Client: A loop tryptophan, with a tyrosine beside it, stands out at this site on the Peptidase M10 metallopeptidase domain-containing protein from Paenibacillus. My binder is a nanobody.

The target sequence is: MRKKIIASVMAALCIGSSIAYADTGTAHIKIGSISGGASNISYWYDTSVSSYGQNGAVDNARSQWDSISSGIGWSAGTQSSAKMKVFAGYQALPGGTYGQTSYYNYNWYGGVDQVYSDDVTNGSSYDQAQVILDAGWTSSWSQSERWMNAGHEVGHVLGMNHFENSPEHAGSHWMKSGRYTLTTPTEIDIAHMRTKWGY

The starting nanobody is: EVQLVESGGGVVQPGGSLRLSCAASGFTVSDDRMSWVRQAPGKGPEWVSYIRDDGDTIRYADSVKGRFTISRDNSKNTLYLQMNSLRPEDTALYYCAKPIEKPGGKNEWLSSQGTLVTVSS

In silico complex, binder last:
Amino acid sequence: MRKKIIASVMAALCIGSSIAYADTGTAHIKIGSISGGASNISYWYDTSVSSYGQNGAVDNARSQWDSISSGIGWSAGTQSSAKMKVFAGYQALPGGTYGQTSYYNYNWYGGVDQVYSDDVTNGSSYDQAQVILDAGWTSSWSQSERWMNAGHEVGHVLGMNHFENSPEHAGSHWMKSGRYTLTTPTEIDIAHMRTKWGY
Amino acid sequence: EVQLVESGGGVVQPGGSLRLSCAASGFTVSDDRMSWVRQAPGKGPEWVSYIRDDGDTIRYADSVKGRFTISRDNSKNTLYLQMNSLRPEDTALYYCAKPIEKPGGKNEWLSSQGTLVTVSS
């Protein structure tokens, strides 16, 4: 029961449910953001997403995050123009890794250079994010678990960190690593996302 | 399915002009990041000019800045390179290219076969 965030904010303002516990620095929310903000992020799915039956999971992820904040919105883009690009693949990631979000800026030639997650945590912006969803290690997962997996990765696109980072949020959450039966984000997920993007 | 076909190369005297065309099929030029690249005999590829899918970001190599102009015509789905004040050192195989986005941020490119530009007296 640490009320440090509530106490320190009470000196300036009363912050609602978005600070239900102590948060030290950037443990759960990255400082850096997708360039241009999140109110109209263009997205594109590679054909592998439908090939591995992941369209519904990514669609639910976008819809759920959109529904909680007017600062979050989506539009269909093209392979070249989209700011969120989604891929799926059979064992496309090392074992035990069920999804991955990576960040990029465009370079002089029209290609991309990676922006590492730690740099985004510390304030670097990115032009594009790529989501890779595993379809091999997760082949036996339920729909709820696949929806959680996609929700987790799209949460990273929107600038969330892992909720097991100290101080940990106990229980199951979209932004916690692992396998959970959650088709919607929890109240703690929502509060953190609203801290970054508003209501 | 996705193709880039260039034309407009040839032999020209120093100080002359040429206009290269790159017709695209299987994708929309205005939705993509497009480049002109050249390769002189015995040398590696050199990016000449770049136009971003936003239409407002245009870049040129220092060696061609002020002499070359990249443009596109969306009604013809075609990229252009207007080359003025040509010099012998502009002699090269010219081709257009677009990125192919791969998982993990890999920079792969689709290019046309190329059209030869020879600048000689």

Consultant: Every structure and outcome here is computed, and none is confirmed by experiment. Numbering runs sequentially along each chain, with no antibody scheme. Each candidate is compared with the baseline, the best design so far.

Client: Binder Lys106 has no steady contact with the target. Quick sanity check on K106N: gain, loss, or wash?

Consultant: A predicted loss, so we keep the starting design. The candidate has no reliable placement on the target. Contacts don't explain this, though the positive charge or the shape of the binder's loop may matter.

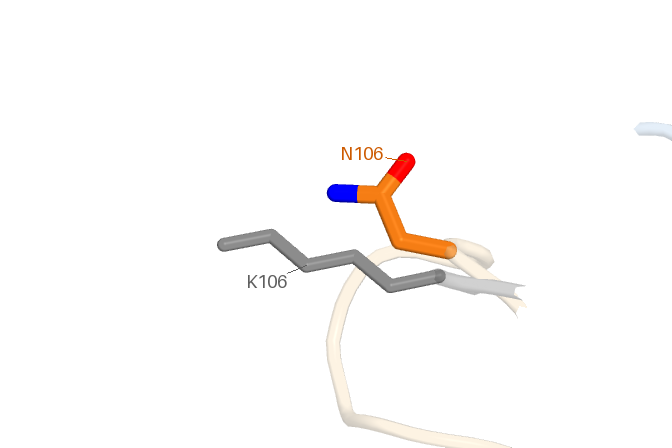
K106N, with no target residue near enough to draw; close-ups show the old side chain in gray, the new in orange and target residues in blue. Only one of the repeated predictions is pictured each time, with dashes for its possible hydrogen bonds; the discussion ignores those that don't recur across predictions.

Client: The backbone of binder Gly104 hydrogen-bonds to target Tyr104 and Gln130. Would G104H help or hurt?

Consultant: Neither, really, in the prediction, and the baseline stays. Histidine keeps the Gln130 bond and rests against target Ile132, but lacks the Tyr104 bond. The two changes may cancel.

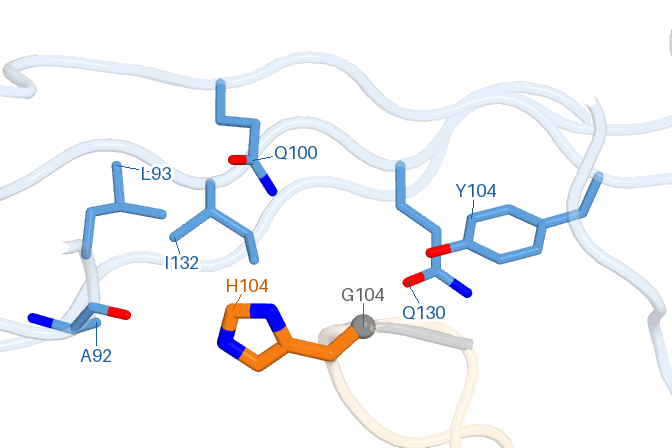
G104H beside target Tyr104, Gln130 and Ile132.

Client: Binder Tyr50 lies against target Tyr109 and Gly110, and binder Pro103 against target Phe87 and Ile132. Is the binder improved by Y50F with P103L?

Consultant: It appears not; predicted binding worsens, and no trustworthy arrangement emerges. Losing either the tyrosine's hydroxyl or the proline's stiffening of the loop could be responsible.

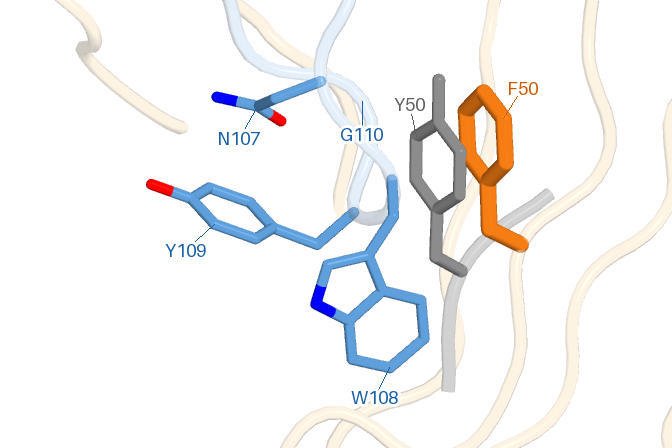
Y50F beside target Trp108, Tyr109 and Gly110.

Client: Binder Arg33 hydrogen-bonds to the target backbone at Ser80 and Gly110 and leans on Tyr106. Binder Asp53 grazes target Ser80 and Ser81, while binder Glu101 forms a salt bridge with target Lys85 and a backbone bond to Gln79. Do R33N, D53S and E101L give stronger binding than the baseline?

Consultant: No, predicted binding weakens greatly, leaving no dependable pose. Leucine cannot form the salt bridge and asparagine lacks arginine's reach, but the blame can't be divided among these substitutions.

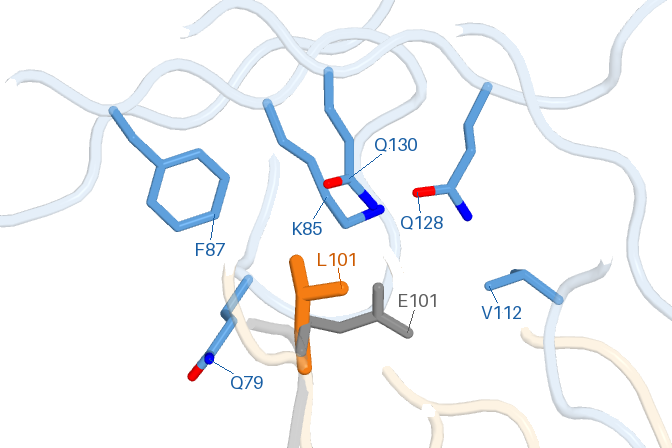
E101L near target Gln79, Lys85 and Gln128.

Client: Binder Ser35 just reaches target Tyr109, on the loop where binder Tyr50 rests, and binder Asp53 skims the two target serines. Are S35V, Y50F and D53Q together a gain, loss, or wash?

Consultant: A computed loss, with the placement uncertain. Both candidates containing Y50F fare worse, which casts suspicion on removing the hydroxyl, although neither isolates it.

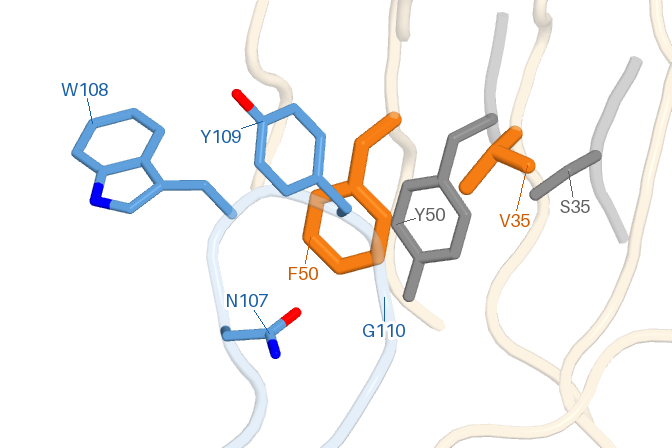
Y50F and S35V beside target Trp108, Tyr109 and Gly110.

Client: Binder Arg52 sits against target Tyr106. Would R52S help or hurt the interaction?

Consultant: It is predicted to help, and R52S enters the baseline. Serine has no steady target contact, but binder Glu101 now presses against target Gln79, and binder Trp109 against target Gly111. Removing a long, charged side chain may let the surrounding surface settle closer.

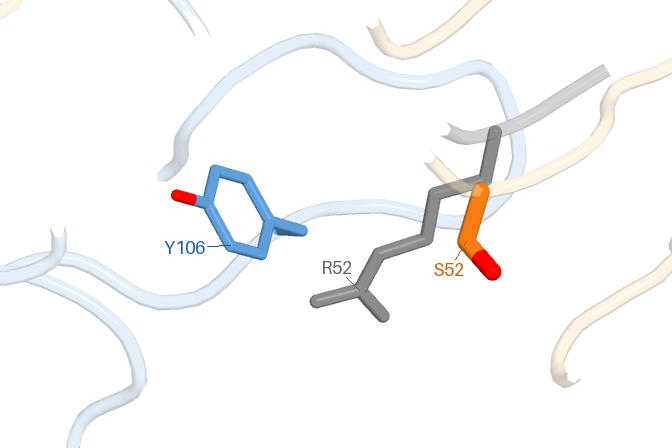
R52S beside target Tyr106.

Client: Binder Asp32 hydrogen-bonds to target Ser80, binder Lys102 brushes target Phe87 and Gln130, and binder Trp109 covers target Tyr109, Gly110 and Gly111. Do D32N, K102T and W109F improve things?

Consultant: It appears not; predicted binding is about the same, so none is kept. Phenylalanine covers the same residues, suggesting a smaller ring can serve there. Asn32 only grazes target Ser80, and Thr102 target Gln130. Binder Glu101 gains contact with Ser80, while binder Gly105 loses its bond to Gln130.

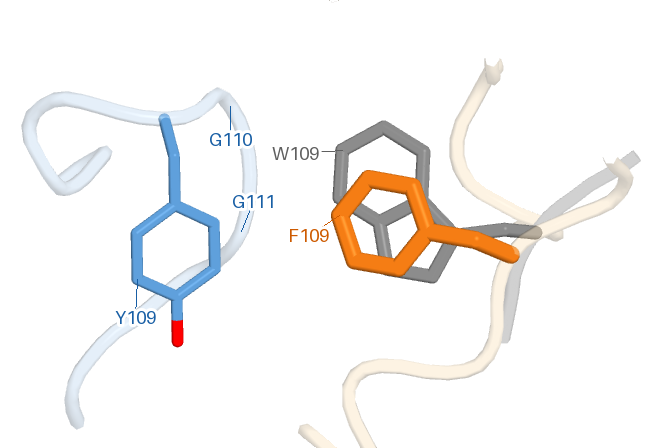
W109F beside target Tyr109, Gly110 and Gly111.

Client: Binder Tyr50 now spans target Trp108, Tyr109 and Gly110, and the backbone of binder Gly105 bonds to target Tyr104 and Gln130. Do Y50I and G105L strengthen binding?

Consultant: No, modelled binding weakens sharply, and the candidate has no convincing fit. Isoleucine lacks a flat ring to lay on the target loop, and leucine may crowd a place where glycine lets the backbone come close. Either could account for it.

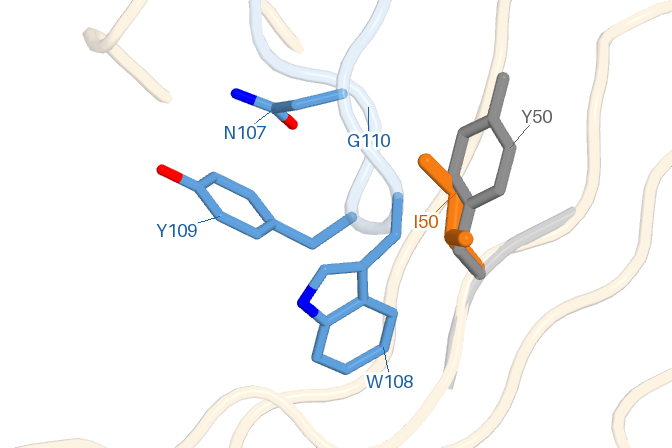
Y50I laid onto the earlier design's pose, beside target Trp108, Tyr109 and Gly110.

Client: Binder Asp31 touches target Thr78, and binder Gly104 has a backbone bond to target Gln130. D31G with G104H: gain, loss, or wash?

Consultant: A predicted gain, and both carry forward. Gly31 makes a backbone hydrogen bond to target Thr78, while His104 keeps the Gln130 bond and adds contact with target Ile132. In this baseline, position 104 has no bond to target Tyr104 to lose, so histidine may cost less than before. The gain could equally come from Gly31.

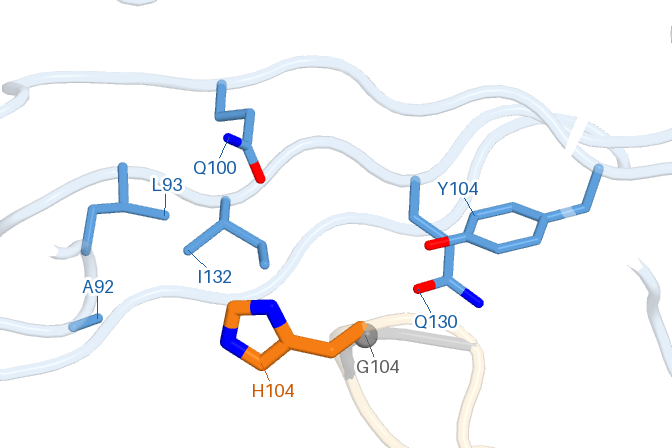
G104H among target Leu93, Tyr104, Gln130 and Ile132.

Client: Binder Gly31 has that Thr78 bond, binder Glu101 engages target Gln79 and Lys85, and binder Lys106 still lacks a steady partner. Would G31D, E101D and K106R help or hurt?

Consultant: Help, by the prediction, and this becomes the baseline. The restored Asp31 bonds through its backbone to target Ser81. Asp101 keeps the Lys85 salt bridge and trades target Gln79 for a hydrogen bond to Gln128, while Arg106 finds no steady contact. Binder Lys102 gains a backbone bond to target Gln130, and the backbone of binder Arg33 loses one to target Ser80. The shorter acid may seat the loop better against the target's strands, but its contribution isn't isolated.

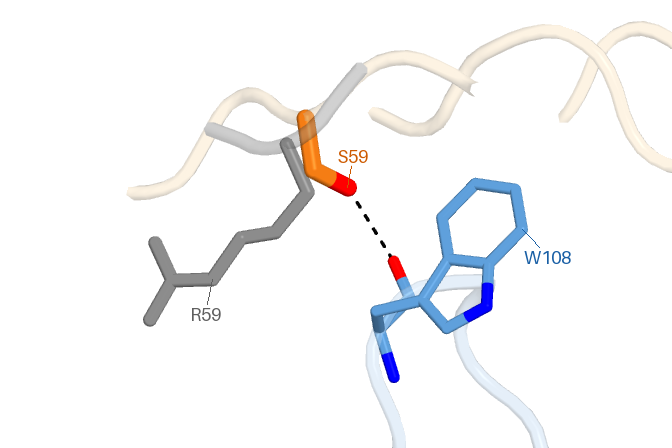
R59S beside target Trp108.

Client: Before adopting that, take the Gly31 and His104 baseline that precedes it. There, binder Arg59 lies on target Trp108, and binder Lys102 brushes target Phe87 and Gln130. Is that binder improved by R59S with K102N?

Consultant: It appears not; predicted binding worsens greatly. Ser59 hydrogen-bonds to the Trp108 backbone and Asn102 grazes Phe87, but that may not repay losing arginine's contact with the tryptophan, or two positive charges. This candidate comes earlier in order and is dropped, so we continue from G31D, E101D and K106R.

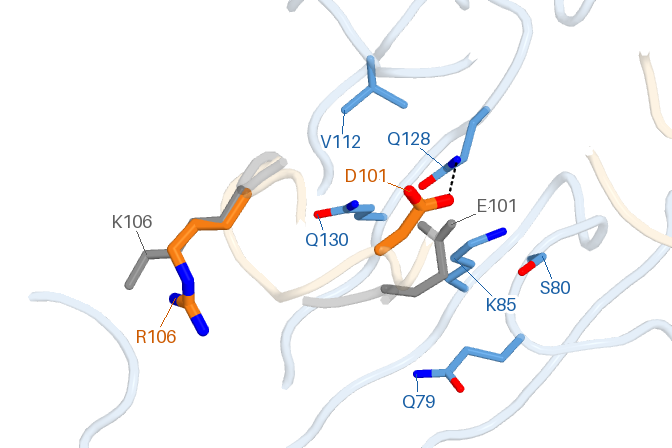
E101D and K106R, with target Gln79, Lys85, Gln128 and Gln130.

Client: Binder Ser52 has no steady partner, binder Asp101 holds target Lys85 and Gln128, and binder His104 meets target Gln130 and Ile132. Do S52R, D101E and H104G bring stronger binding?

Consultant: No, predicted binding falls steeply. Arg52 regains target Tyr106, Glu101 bonds to target Gln79, Lys85 and Gln128, and Gly104 to target Tyr104 and Gln130. Elsewhere, despite some gains, binder Asp32 loses its bond to target Thr78, binder Arg33 its bond to the target Ser80 backbone, and binder Arg59 its contact with target Trp108. Together these reversions may shift how the whole binder sits.

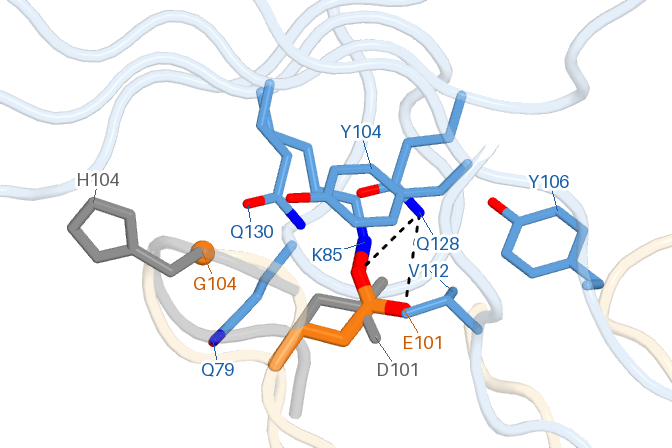
D101E and H104G near target Gln79, Lys85, Tyr104 and Gln130.

Client: Binder Asp101 again, with its salt bridge to target Lys85 and bond to Gln128. Is D101Y alone a gain, loss, or wash?

Consultant: A large predicted loss. Tyrosine gives up both and merely brushes target Phe87. Binder Asp32 and Arg33 also lose their bonds to target Thr78 and Ser80, respectively. The position likely needs an acid to pair with the lysine, as aspartate and glutamate both do.

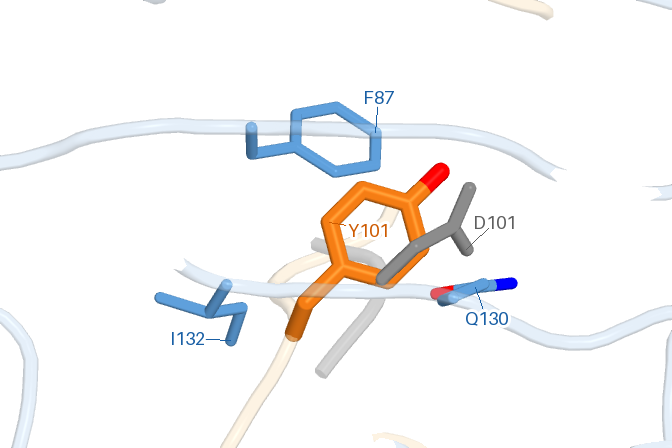
D101Y, with the old binder laid onto the new pose, near target Phe87, Gln130 and Ile132.

Client: Binder Arg33 bonds to the target backbone at Ser80 and Gly110 and touches Tyr106, but lies near the like charge of target Lys85. Would R33V help or hurt?

Consultant: It is expected to hurt badly, and no reliable complex emerges. Valine's side chain can neither reach as far nor donate hydrogen bonds. Arginine's bridge between two target loops probably outweighs any repulsion.

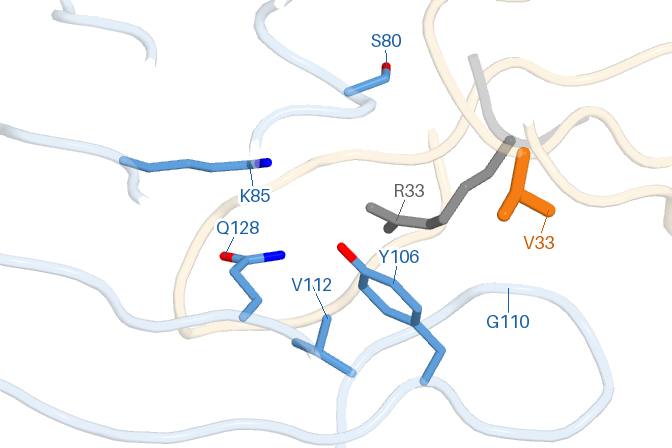
R33V laid onto the earlier design's pose, near target Ser80, Lys85, Tyr106 and Gly110.

Client: Alongside that bridge, binder Tyr50 rests on the target's Trp108 loop and binder Gly105 bonds to target Tyr104 and Gln130. Is the binder improved by R33H, Y50L and G105L?

Consultant: It appears not; computed binding is far worse, with the placement unresolved. Histidine may be too short to bridge, and the leucines replace a flat ring and a compact glycine. Their separate costs are unknown.

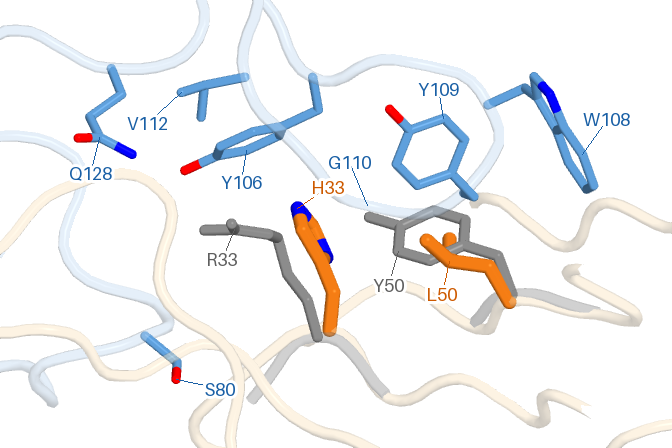
R33H and Y50L laid onto the earlier design's pose, near target Ser80, Tyr106, Trp108 and Tyr109.

Client: Binder Tyr50 and Arg59 both touch target Trp108, with Tyr50 also covering Tyr109 and Gly110. Do Y50W and R59S give stronger binding than the baseline?

Consultant: No, predicted binding weakens greatly. Trp50 keeps those contacts and adds target Tyr106 and a bond to the Trp108 backbone, while Ser59 scarcely reaches Trp108. Both candidates with R59S fare much worse, which points toward the arginine without isolating it.

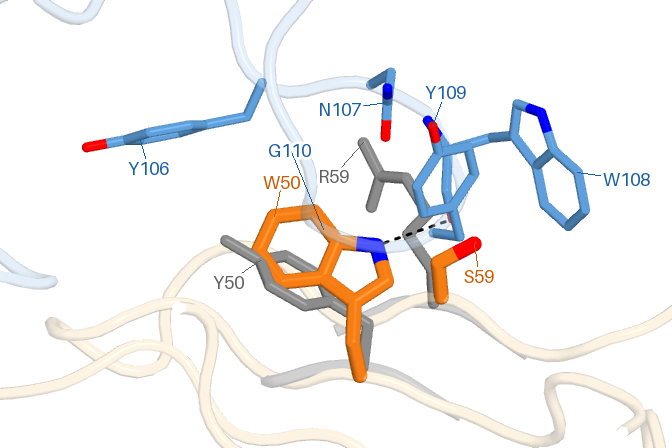
Y50W and R59S beside target Tyr106, Trp108, Tyr109 and Gly110.

Client: Which design comes out best overall?

Consultant: The one carrying R52S, E101D, G104H and K106R. Its predicted binding is far better than the starting design's, with moderate confidence in the interface.

Its sequence is: EVQLVESGGGVVQPGGSLRLSCAASGFTVSDDRMSWVRQAPGKGPEWVSYISDDGDTIRYADSVKGRFTISRDNSKNTLYLQMNSLRPEDTALYYCAKPIDKPHGRNEWLSSQGTLVTVSS

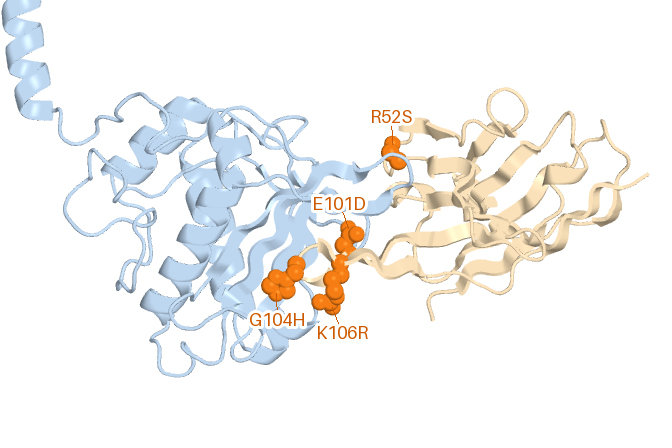
The whole final complex, with the target pale blue, the binder pale orange and side chains that differ from the start as orange spheres.

Client: So what does this target want from a binder?

Consultant: The predictions favor arginine at binder position 33, bridging the target backbone at Ser80 and Gly110, and an acid at 101 facing target Lys85, aspartate in the best design. Single substitutions support both positions.

Around target Trp108 and Tyr109, they favor the binder's aromatic Trp47, Tyr50 and Trp109, together with Arg59. That evidence comes from contacts and combined substitutions, and phenylalanine seems tolerated at 109. Against the target's strands, they favor binder Pro103 on Phe87, His104 on Ile132, and Gly105 offering its backbone to Tyr104 and Gln130. Serine is preferred over arginine at binder position 52, and a positive residue may be useful at 106.

They disfavor shortening binder Arg33, putting a bulky neutral residue at 101 and, less certainly, replacing Tyr50, Arg59 or Gly105.